# Nanobody variants against a Bacteroides transcriptional regulator

The target is a transcriptional regulator from Bacteroides, possibly a single domain of it.

Target sequence: MDAIILQENIEGLLSLVRMLLPGGGSAGCVYLDDLSALQRSIHEKINDLYSQRGETPEQDATLCLAILQGYNVSMYANPEDEERKQAVLTRSLSLLDVLPPSLLKQQLSAVCHGMQELCEIN

Starting nanobody (both chains are numbered sequentially, without an antibody numbering scheme): DVQLVESGGGLVQPGGSLRLSCAYSGSTRRFKFLDWYRQAPGKERELVAGIKRIIFPNADSTNYADSVKGRFTISRDSAKNTVYLQMNSLKPEDTAVYYCNAKRSGGGQIIEYWGQGTQVTVSS

Predicted complex (target, then binder):
Amino acid sequence: MDAIILQENIEGLLSLVRMLLPGGGSAGCVYLDDLSALQRSIHEKINDLYSQRGETPEQDATLCLAILQGYNVSMYANPEDEERKQAVLTRSLSLLDVLPPSLLKQQLSAVCHGMQELCEIN
Amino acid sequence: DVQLVESGGGLVQPGGSLRLSCAYSGSTRRFKFLDWYRQAPGKERELVAGIKRIIFPNADSTNYADSVKGRFTISRDSAKNTVYLQMNSLKPEDTAVYYCNAKRSGGGQIIEYWGQGTQVTVSS
Repeated sequence: MDAIILQENIEGLLSLVRMLLPGGGSAGCVYLDDLSALQRSIHEKINDLYSQRGETPEQDATLCLAILQGYNVSMYANPEDEERKQAVLTRSLSLLDVLPPSLLKQQLSAVCHGMQELCEIN
Repeated sequence: DVQLVESGGGLVQPGGSLRLSCAYSGSTRRFKFLDWYRQAPGKERELVAGIKRIIFPNADSTNYADSVKGRFTISRDSAKNTVYLQMNSLKPEDTAVYYCNAKRSGGGQIIEYWGQGTQVTVSS
């Protein structure tokens, strides 16, 4: 995928994620009819983006952050989605080793560490 | 074993209010998803409100059925292992058994728990 088109698709996923974050959606909440459609759209975008790689460490980190946040705000039952989430988490940890100090690095680090803690809890 | 116990149901007049509580025990883990469902006689069980734990930013996200918009509020108190449903401006169509539901993911599965339900009756 071209790097400009990839960036547009990453931002598309993040815009959907923001609707499910605290304070998202109309009047600060998401209603049930919209919730199902929104979760489906998030998973479709993750499916399209999972195999992509950013041209730079920064774009690749933004891609990973968007995918991890997509899983963070949604419910998934498919074992394939857990495998994908774990693969992206592993890739994100490697990117943290090479990213310079930045808001992006802080955000990716926070999501990665939060997801590791949830995976380790019974 | 995880246990969910609902309380706070009862008989109330139209326009009245109730607060439902769901206490959960038997797990040292916090649930990612805590939901209220309801089932009226002769109808399928429907999702009413949900509260999700979000890792970043570390806060809760809420969602509601369109039918309860502006009247019901879901909240939780993690220190008491309790989730609440504040129901205001109650209508006869809100009459149902209300169920607490908790979900988490683990090992590629969604693990789901249900309470026994509490009856809410809105009648004059």

All structures and binding outcomes here are computed predictions, not laboratory measurements.

## Variant 1

Q: Lys32Leu + Lys103Trp would impair predicted recognition of the target. True?

A: True. These substitutions exchange positive charges in the binder's CDR1 and CDR3 loops for hydrophobic side chains. Neither the starting sequence nor the variant is confidently placed on the target, so contacts cannot explain the decline. The starting sequence remains the parent.

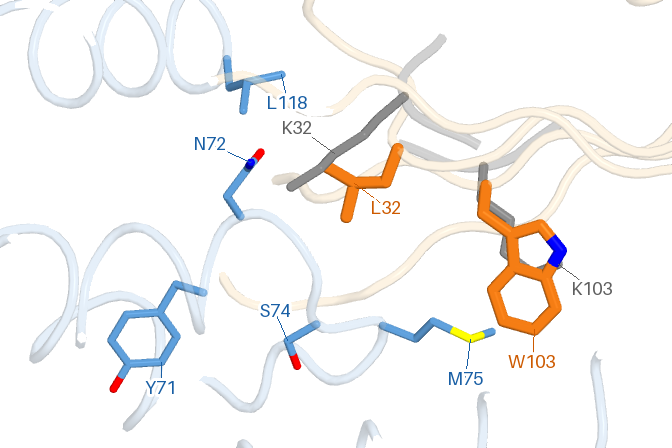
Lys32Leu + Lys103Trp with target Tyr71, Asn72, Ser74, Met75 and Leu118; old side chains are gray, new ones orange and target residues blue. Here and below, any dashes link polar atoms that lie close in one sampled model; only those that persist from model to model count as bonds in the text.

## Variant 2

Q: Is predicted complex formation favoured or disfavoured by Ile54Met?

A: Disfavoured. A branched CDR2 side chain becomes longer and more flexible, but no reliable binding arrangement emerges to show why that hurts. Ile54 stays.

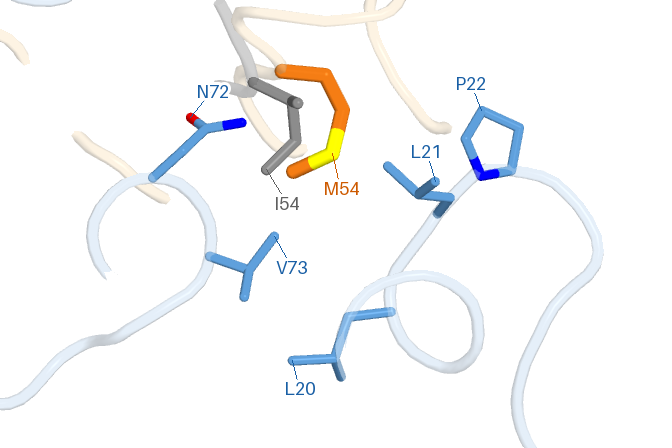
Ile54Met with target Leu21, Pro22, Asn72 and Val73.

## Variant 3

Q: What is the expected affinity change for Phe33Gly + Ile110Thr?

A: A decrease. CDR1 loses an aromatic ring, and a CDR3 side chain becomes smaller and more polar. Losing hydrophobic surface may matter, although the binder's placement remains uncertain. Neither substitution is kept.

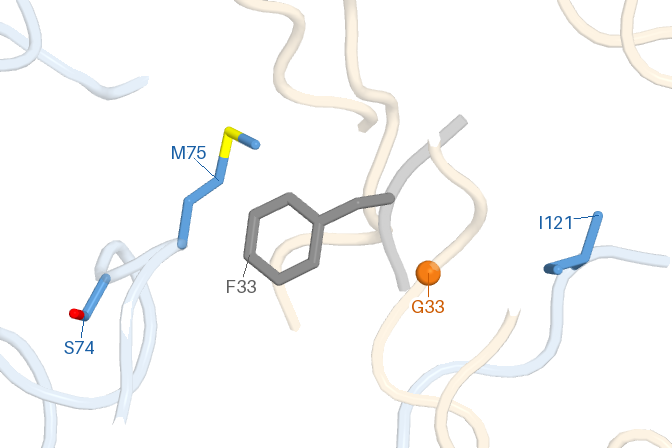
Phe33Gly with target Ser74, Met75 and Ile121.

## Variant 4

Q: Arg29Leu + Pro57Tyr would weaken recognition in the prediction. True?

A: True. The pair removes a CDR1 charge and replaces a rigid CDR2 proline with a large aromatic residue. There are still no dependable contacts to interpret, and the parent sequence stands.

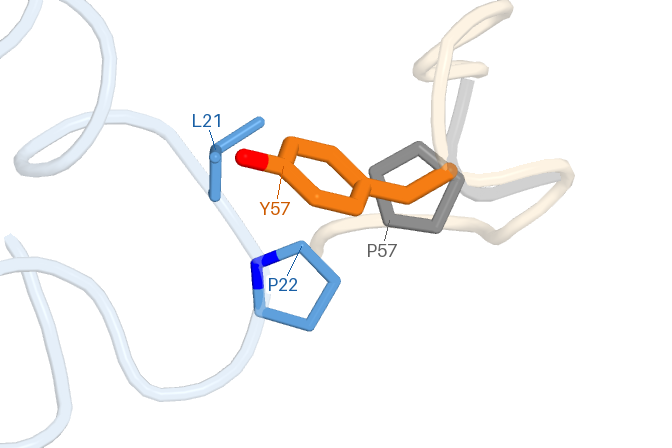
Pro57Tyr with target Leu21 and Pro22.

## Variant 5

Q: Does Arg104Tyr + Ser105Gly favour or disfavour the modelled complex?

A: Neither; formation is about the same. The two new CDR3 residues make no consistent contact with the target, and they are not carried forward.

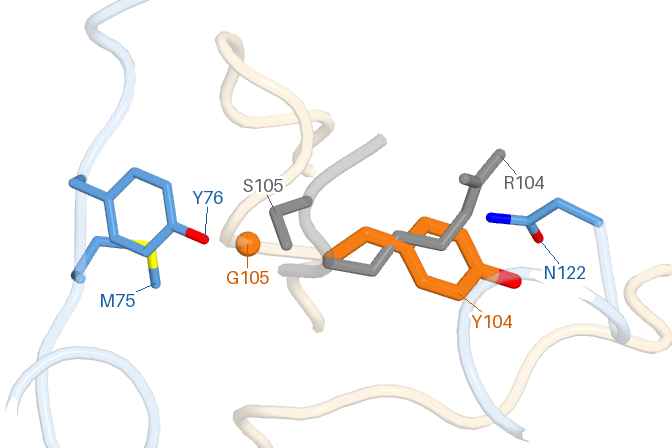
Arg104Tyr + Ser105Gly with target Met75, Tyr76 and Asn122.

## Variant 6

Q: How is affinity expected to change with Lys103Ala?

A: It decreases. Trimming this CDR3 lysine removes both its charge and its long hydrocarbon stem. With the complex still poorly defined, either could be responsible. Lys103 stays.

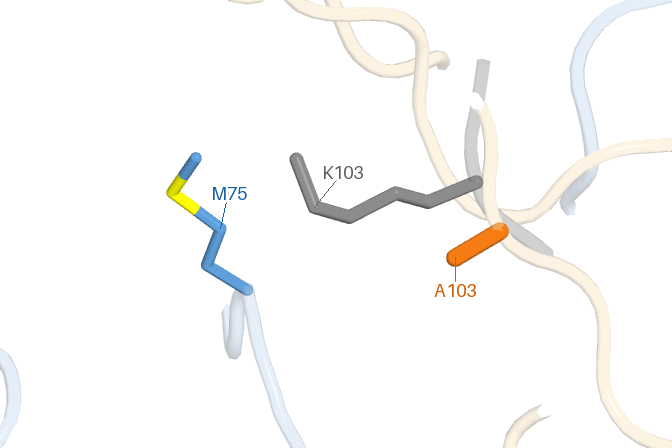
Lys103Ala with target Met75.

## Variant 7

Q: Lys52Leu + Ser105Glu would impair predicted recognition. True?

A: Not true; it would improve greatly, and the binder now takes a definite position. Leu52 in CDR2 rests against target Val73, a natural hydrophobic pairing. Glu105 in CDR3 lies against target Met75 and forms a salt bridge with target Lys85. Either or both could account for the gain. This variant becomes the parent sequence.

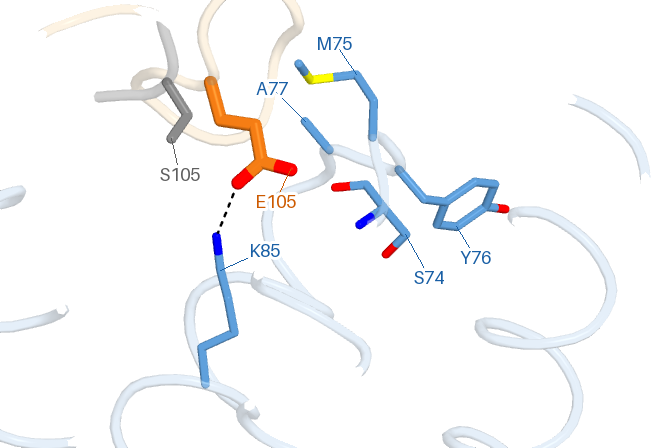
Ser105Glu with target Ser74, Met75, Tyr76, Ala77 and Lys85.

## Variant 8

Q: Is computed complex formation favoured or disfavoured by Phe33Arg?

A: Neither, to any real extent. In CDR1, arginine meets target Met75 just as phenylalanine does, plausibly using its hydrocarbon stem. Binder Arg30 loses its hydrogen bonds to target Asn122, while binder Lys32, Asn63 and Tyr64 gain contacts that may compensate. Phe33 is retained.

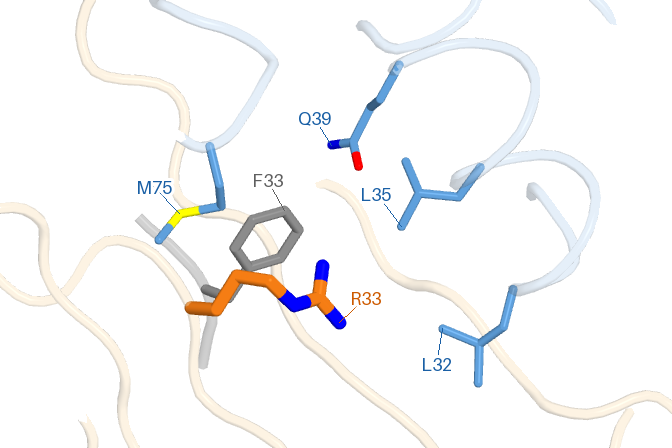
Phe33Arg with target Leu32, Leu35, Gln39 and Met75.

## Variant 9

Q: What is the expected affinity change for Leu52Ile + Ile55Val?

A: An increase. Both substitutions are in CDR2, where Ile52 preserves the contact with target Val73. The smaller Val55 gives up target Leu118, stays against Gly114 and gains a backbone hydrogen bond to target Asn72. Binder Lys32 also engages Asn72, suggesting that the loops settle better around it. Both substitutions enter the parent sequence.

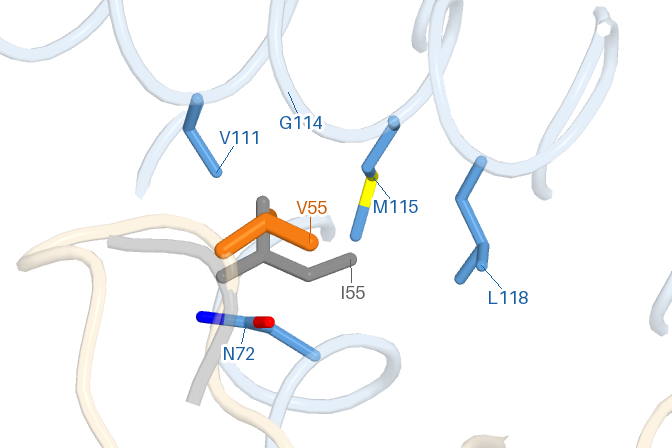
Ile55Val with target Asn72, Gly114 and Leu118.

## Variant 10

Q: Arg30Leu + Glu105Trp would impair modelled recognition. True?

A: True, and severely. In CDR1, Leu30 touches target Ile121 but lacks arginine's hydrogen bonds to target Asn122. In CDR3, Trp105 lies against target Tyr76, giving up the Met75 contact and the Lys85 salt bridge. It also removes a likely repulsion from target Glu82, yet that relief and the new packing apparently cannot cover the losses. The parent sequence is unchanged.

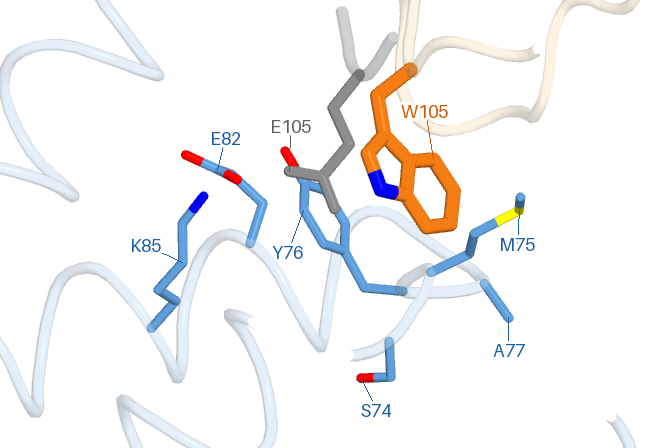
Glu105Trp with target Met75, Tyr76, Glu82 and Lys85.

## Variant 11

Q: Is predicted complex formation favoured or disfavoured by Ile54Gly?

A: Strongly disfavoured. Ile54 packs against target Asn72 and Val73, whereas glycine holds no lasting contact. Its CDR2 neighbours Val55 and Phe56 also lose backbone hydrogen bonds to target Asn72 and Gln69, respectively. Since methionine also fares worse here, isoleucine's branched shape may both fit the surface and brace the loop. Ile54 stays.

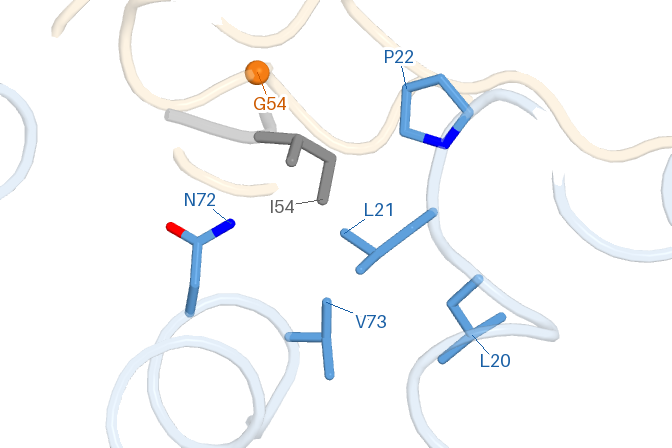
Ile54Gly with target Leu21, Pro22, Asn72 and Val73.

## Variant 12

Q: What affinity change is expected from Arg104Asn + Ile110Arg?

A: A large decrease. In CDR3, Arg104 only grazes the target, while Asn104 hydrogen-bonds to target Asn122, though binder Arg30 loses a bond there. Arg110 keeps isoleucine's contact with target Ala77 but not with Met75. Binder Lys32 and Glu105 leave Met75 too, so uncovering this hydrophobic residue is a plausible cause. The pair is dropped.

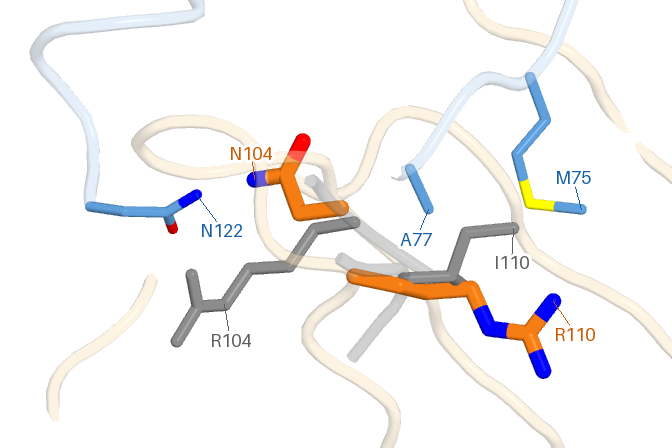
Arg104Asn + Ile110Arg with target Met75, Ala77 and Asn122.

## Variant 13

Q: Phe33Trp + Ile110Tyr would impair computed recognition. True?

A: True, by a wide margin. Trp33 in CDR1 stays against target Met75 and adds hydrogen bonds to the backbone of Ser74 and Met75. However, Tyr110 in CDR3 retains only target Ala77, binder Arg30 loses its bonds to target Asn122, and binder Asp66 approaches the like-charged target Asp33. The bulkier rings may shift the whole binder. Neither is kept.

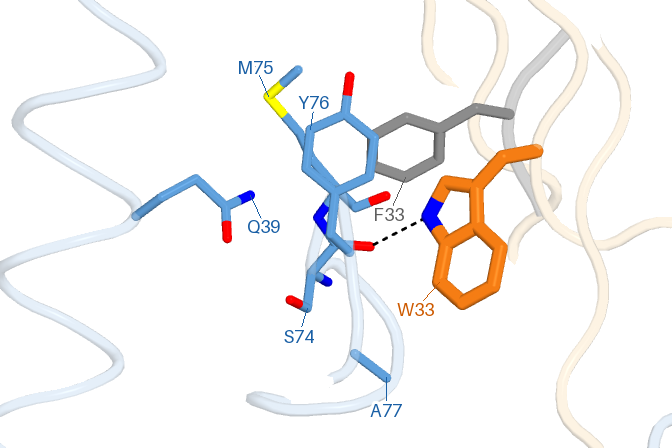
Phe33Trp with target Ser74, Met75 and Tyr76.

## Variant 14

Q: Does Arg30Asp + Ile110Leu favour or disfavour the predicted complex?

A: It strongly disfavours it. Short, acidic Asp30 in CDR1 merely brushes target Leu118 and loses arginine's bonds to target Asn122. Leu110 in CDR3, despite matching isoleucine in size, keeps target Ala77 but loses Met75. Binder Lys32 and Ile52 also lose packing, suggesting a wider disturbance that cannot be assigned to one substitution. The parent sequence stands.

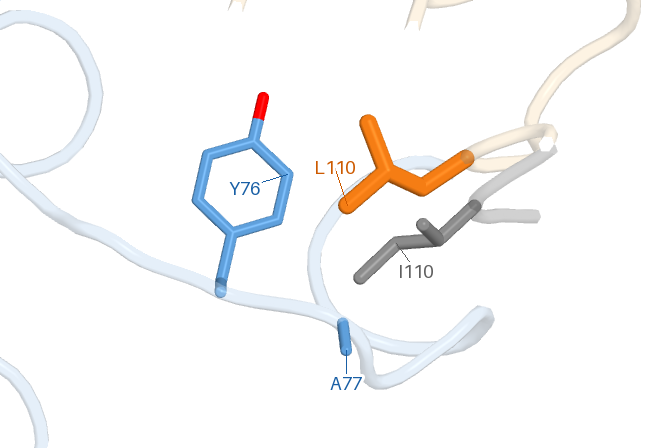
Ile110Leu with target Tyr76 and Ala77, the old binder overlaid on the new pose.

## Variant 15

Q: What is the expected affinity change for Pro57Leu?

A: An increase. Both residues make only glancing contact with target Leu21 and Pro22, so direct packing does not explain it. Removing proline's constraint may let CDR2 adjust. Binder Arg53 gains a backbone hydrogen bond to target Asn72, and binder Arg29 and Arg30 reach target Ile121, although Lys32, Ile54 and Phe56 of the binder each lose contacts. Leu57 joins the parent sequence.

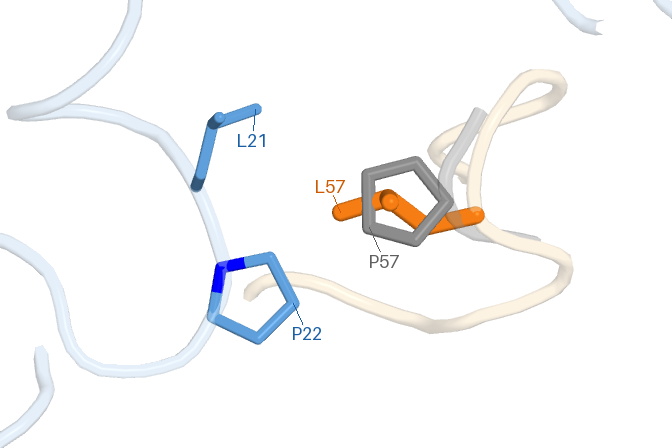
Pro57Leu with target Leu21 and Pro22.

## Variant 16

Q: Phe56Leu + Glu105Asp would impair predicted recognition. True?

A: True. In CDR2, Phe56 spans target Leu21, Gln69, Asn72, Ala110 and Val111; leucine keeps only Gln69 and Val111 while adding Gln107. In CDR3, Asp105 preserves the salt bridge to target Lys85 and remains near Glu82, but loses Met75. Binder Arg30 also loses its bonds to target Asn122. The smaller side chains probably cover too little surface, and neither is adopted.

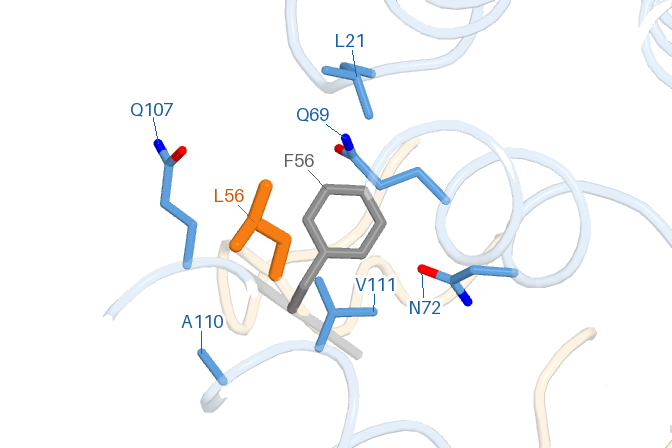
Phe56Leu with target Leu21, Gln69, Asn72, Gln107, Ala110 and Val111.

## What this target wants from a binder

The best design is variant 15, carrying Lys52Ile + Ile55Val + Pro57Leu + Ser105Glu. It has a confidently modelled interface and is predicted to bind far better than the start.

Final sequence: DVQLVESGGGLVQPGGSLRLSCAYSGSTRRFKFLDWYRQAPGKERELVAGIIRIVFLNADSTNYADSVKGRFTISRDSAKNTVYLQMNSLKPEDTAVYYCNAKREGGGQIIEYWGQGTQVTVSS

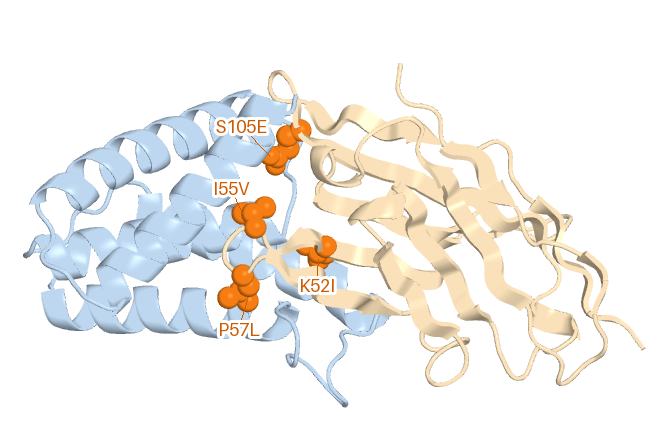
The final complex, with the target pale blue, the binder pale orange and side chains that differ from the start as orange spheres.

The predictions favour nonpolar packing around target Met75, supplied by binder Phe33 and Ile110 together with Lys32, Lys103 and Glu105. Position 33 tolerates arginine, but every variant replacing Ile110 does worse, though always with a second substitution. Glutamate suits position 105, apparently because it reaches both Met75 and target Lys85.

In CDR2, they favour a hydrophobic residue at 52, isoleucine at 54, compact valine at 55, a broad aromatic ring at 56 and leucine over proline at 57. This loop covers target Leu21, Pro22 and the helical surface around Ala110 and Gly114, while its backbone hydrogen-bonds to target Asn72.

Long basic side chains suit CDR1: Arg29 pairs with target Glu117, Arg30 bonds to target Asn122, and Lys32 bonds to the backbone of target Tyr71 and Ser74. Framework Asn63 and Tyr64 extend the interface to target Val30 and Leu32, though no variant tests them.

The predictions argue against replacing Ile54 with glycine or methionine, trimming Lys103, or accepting an extra hydrogen bond at the cost of the packing around target Met75.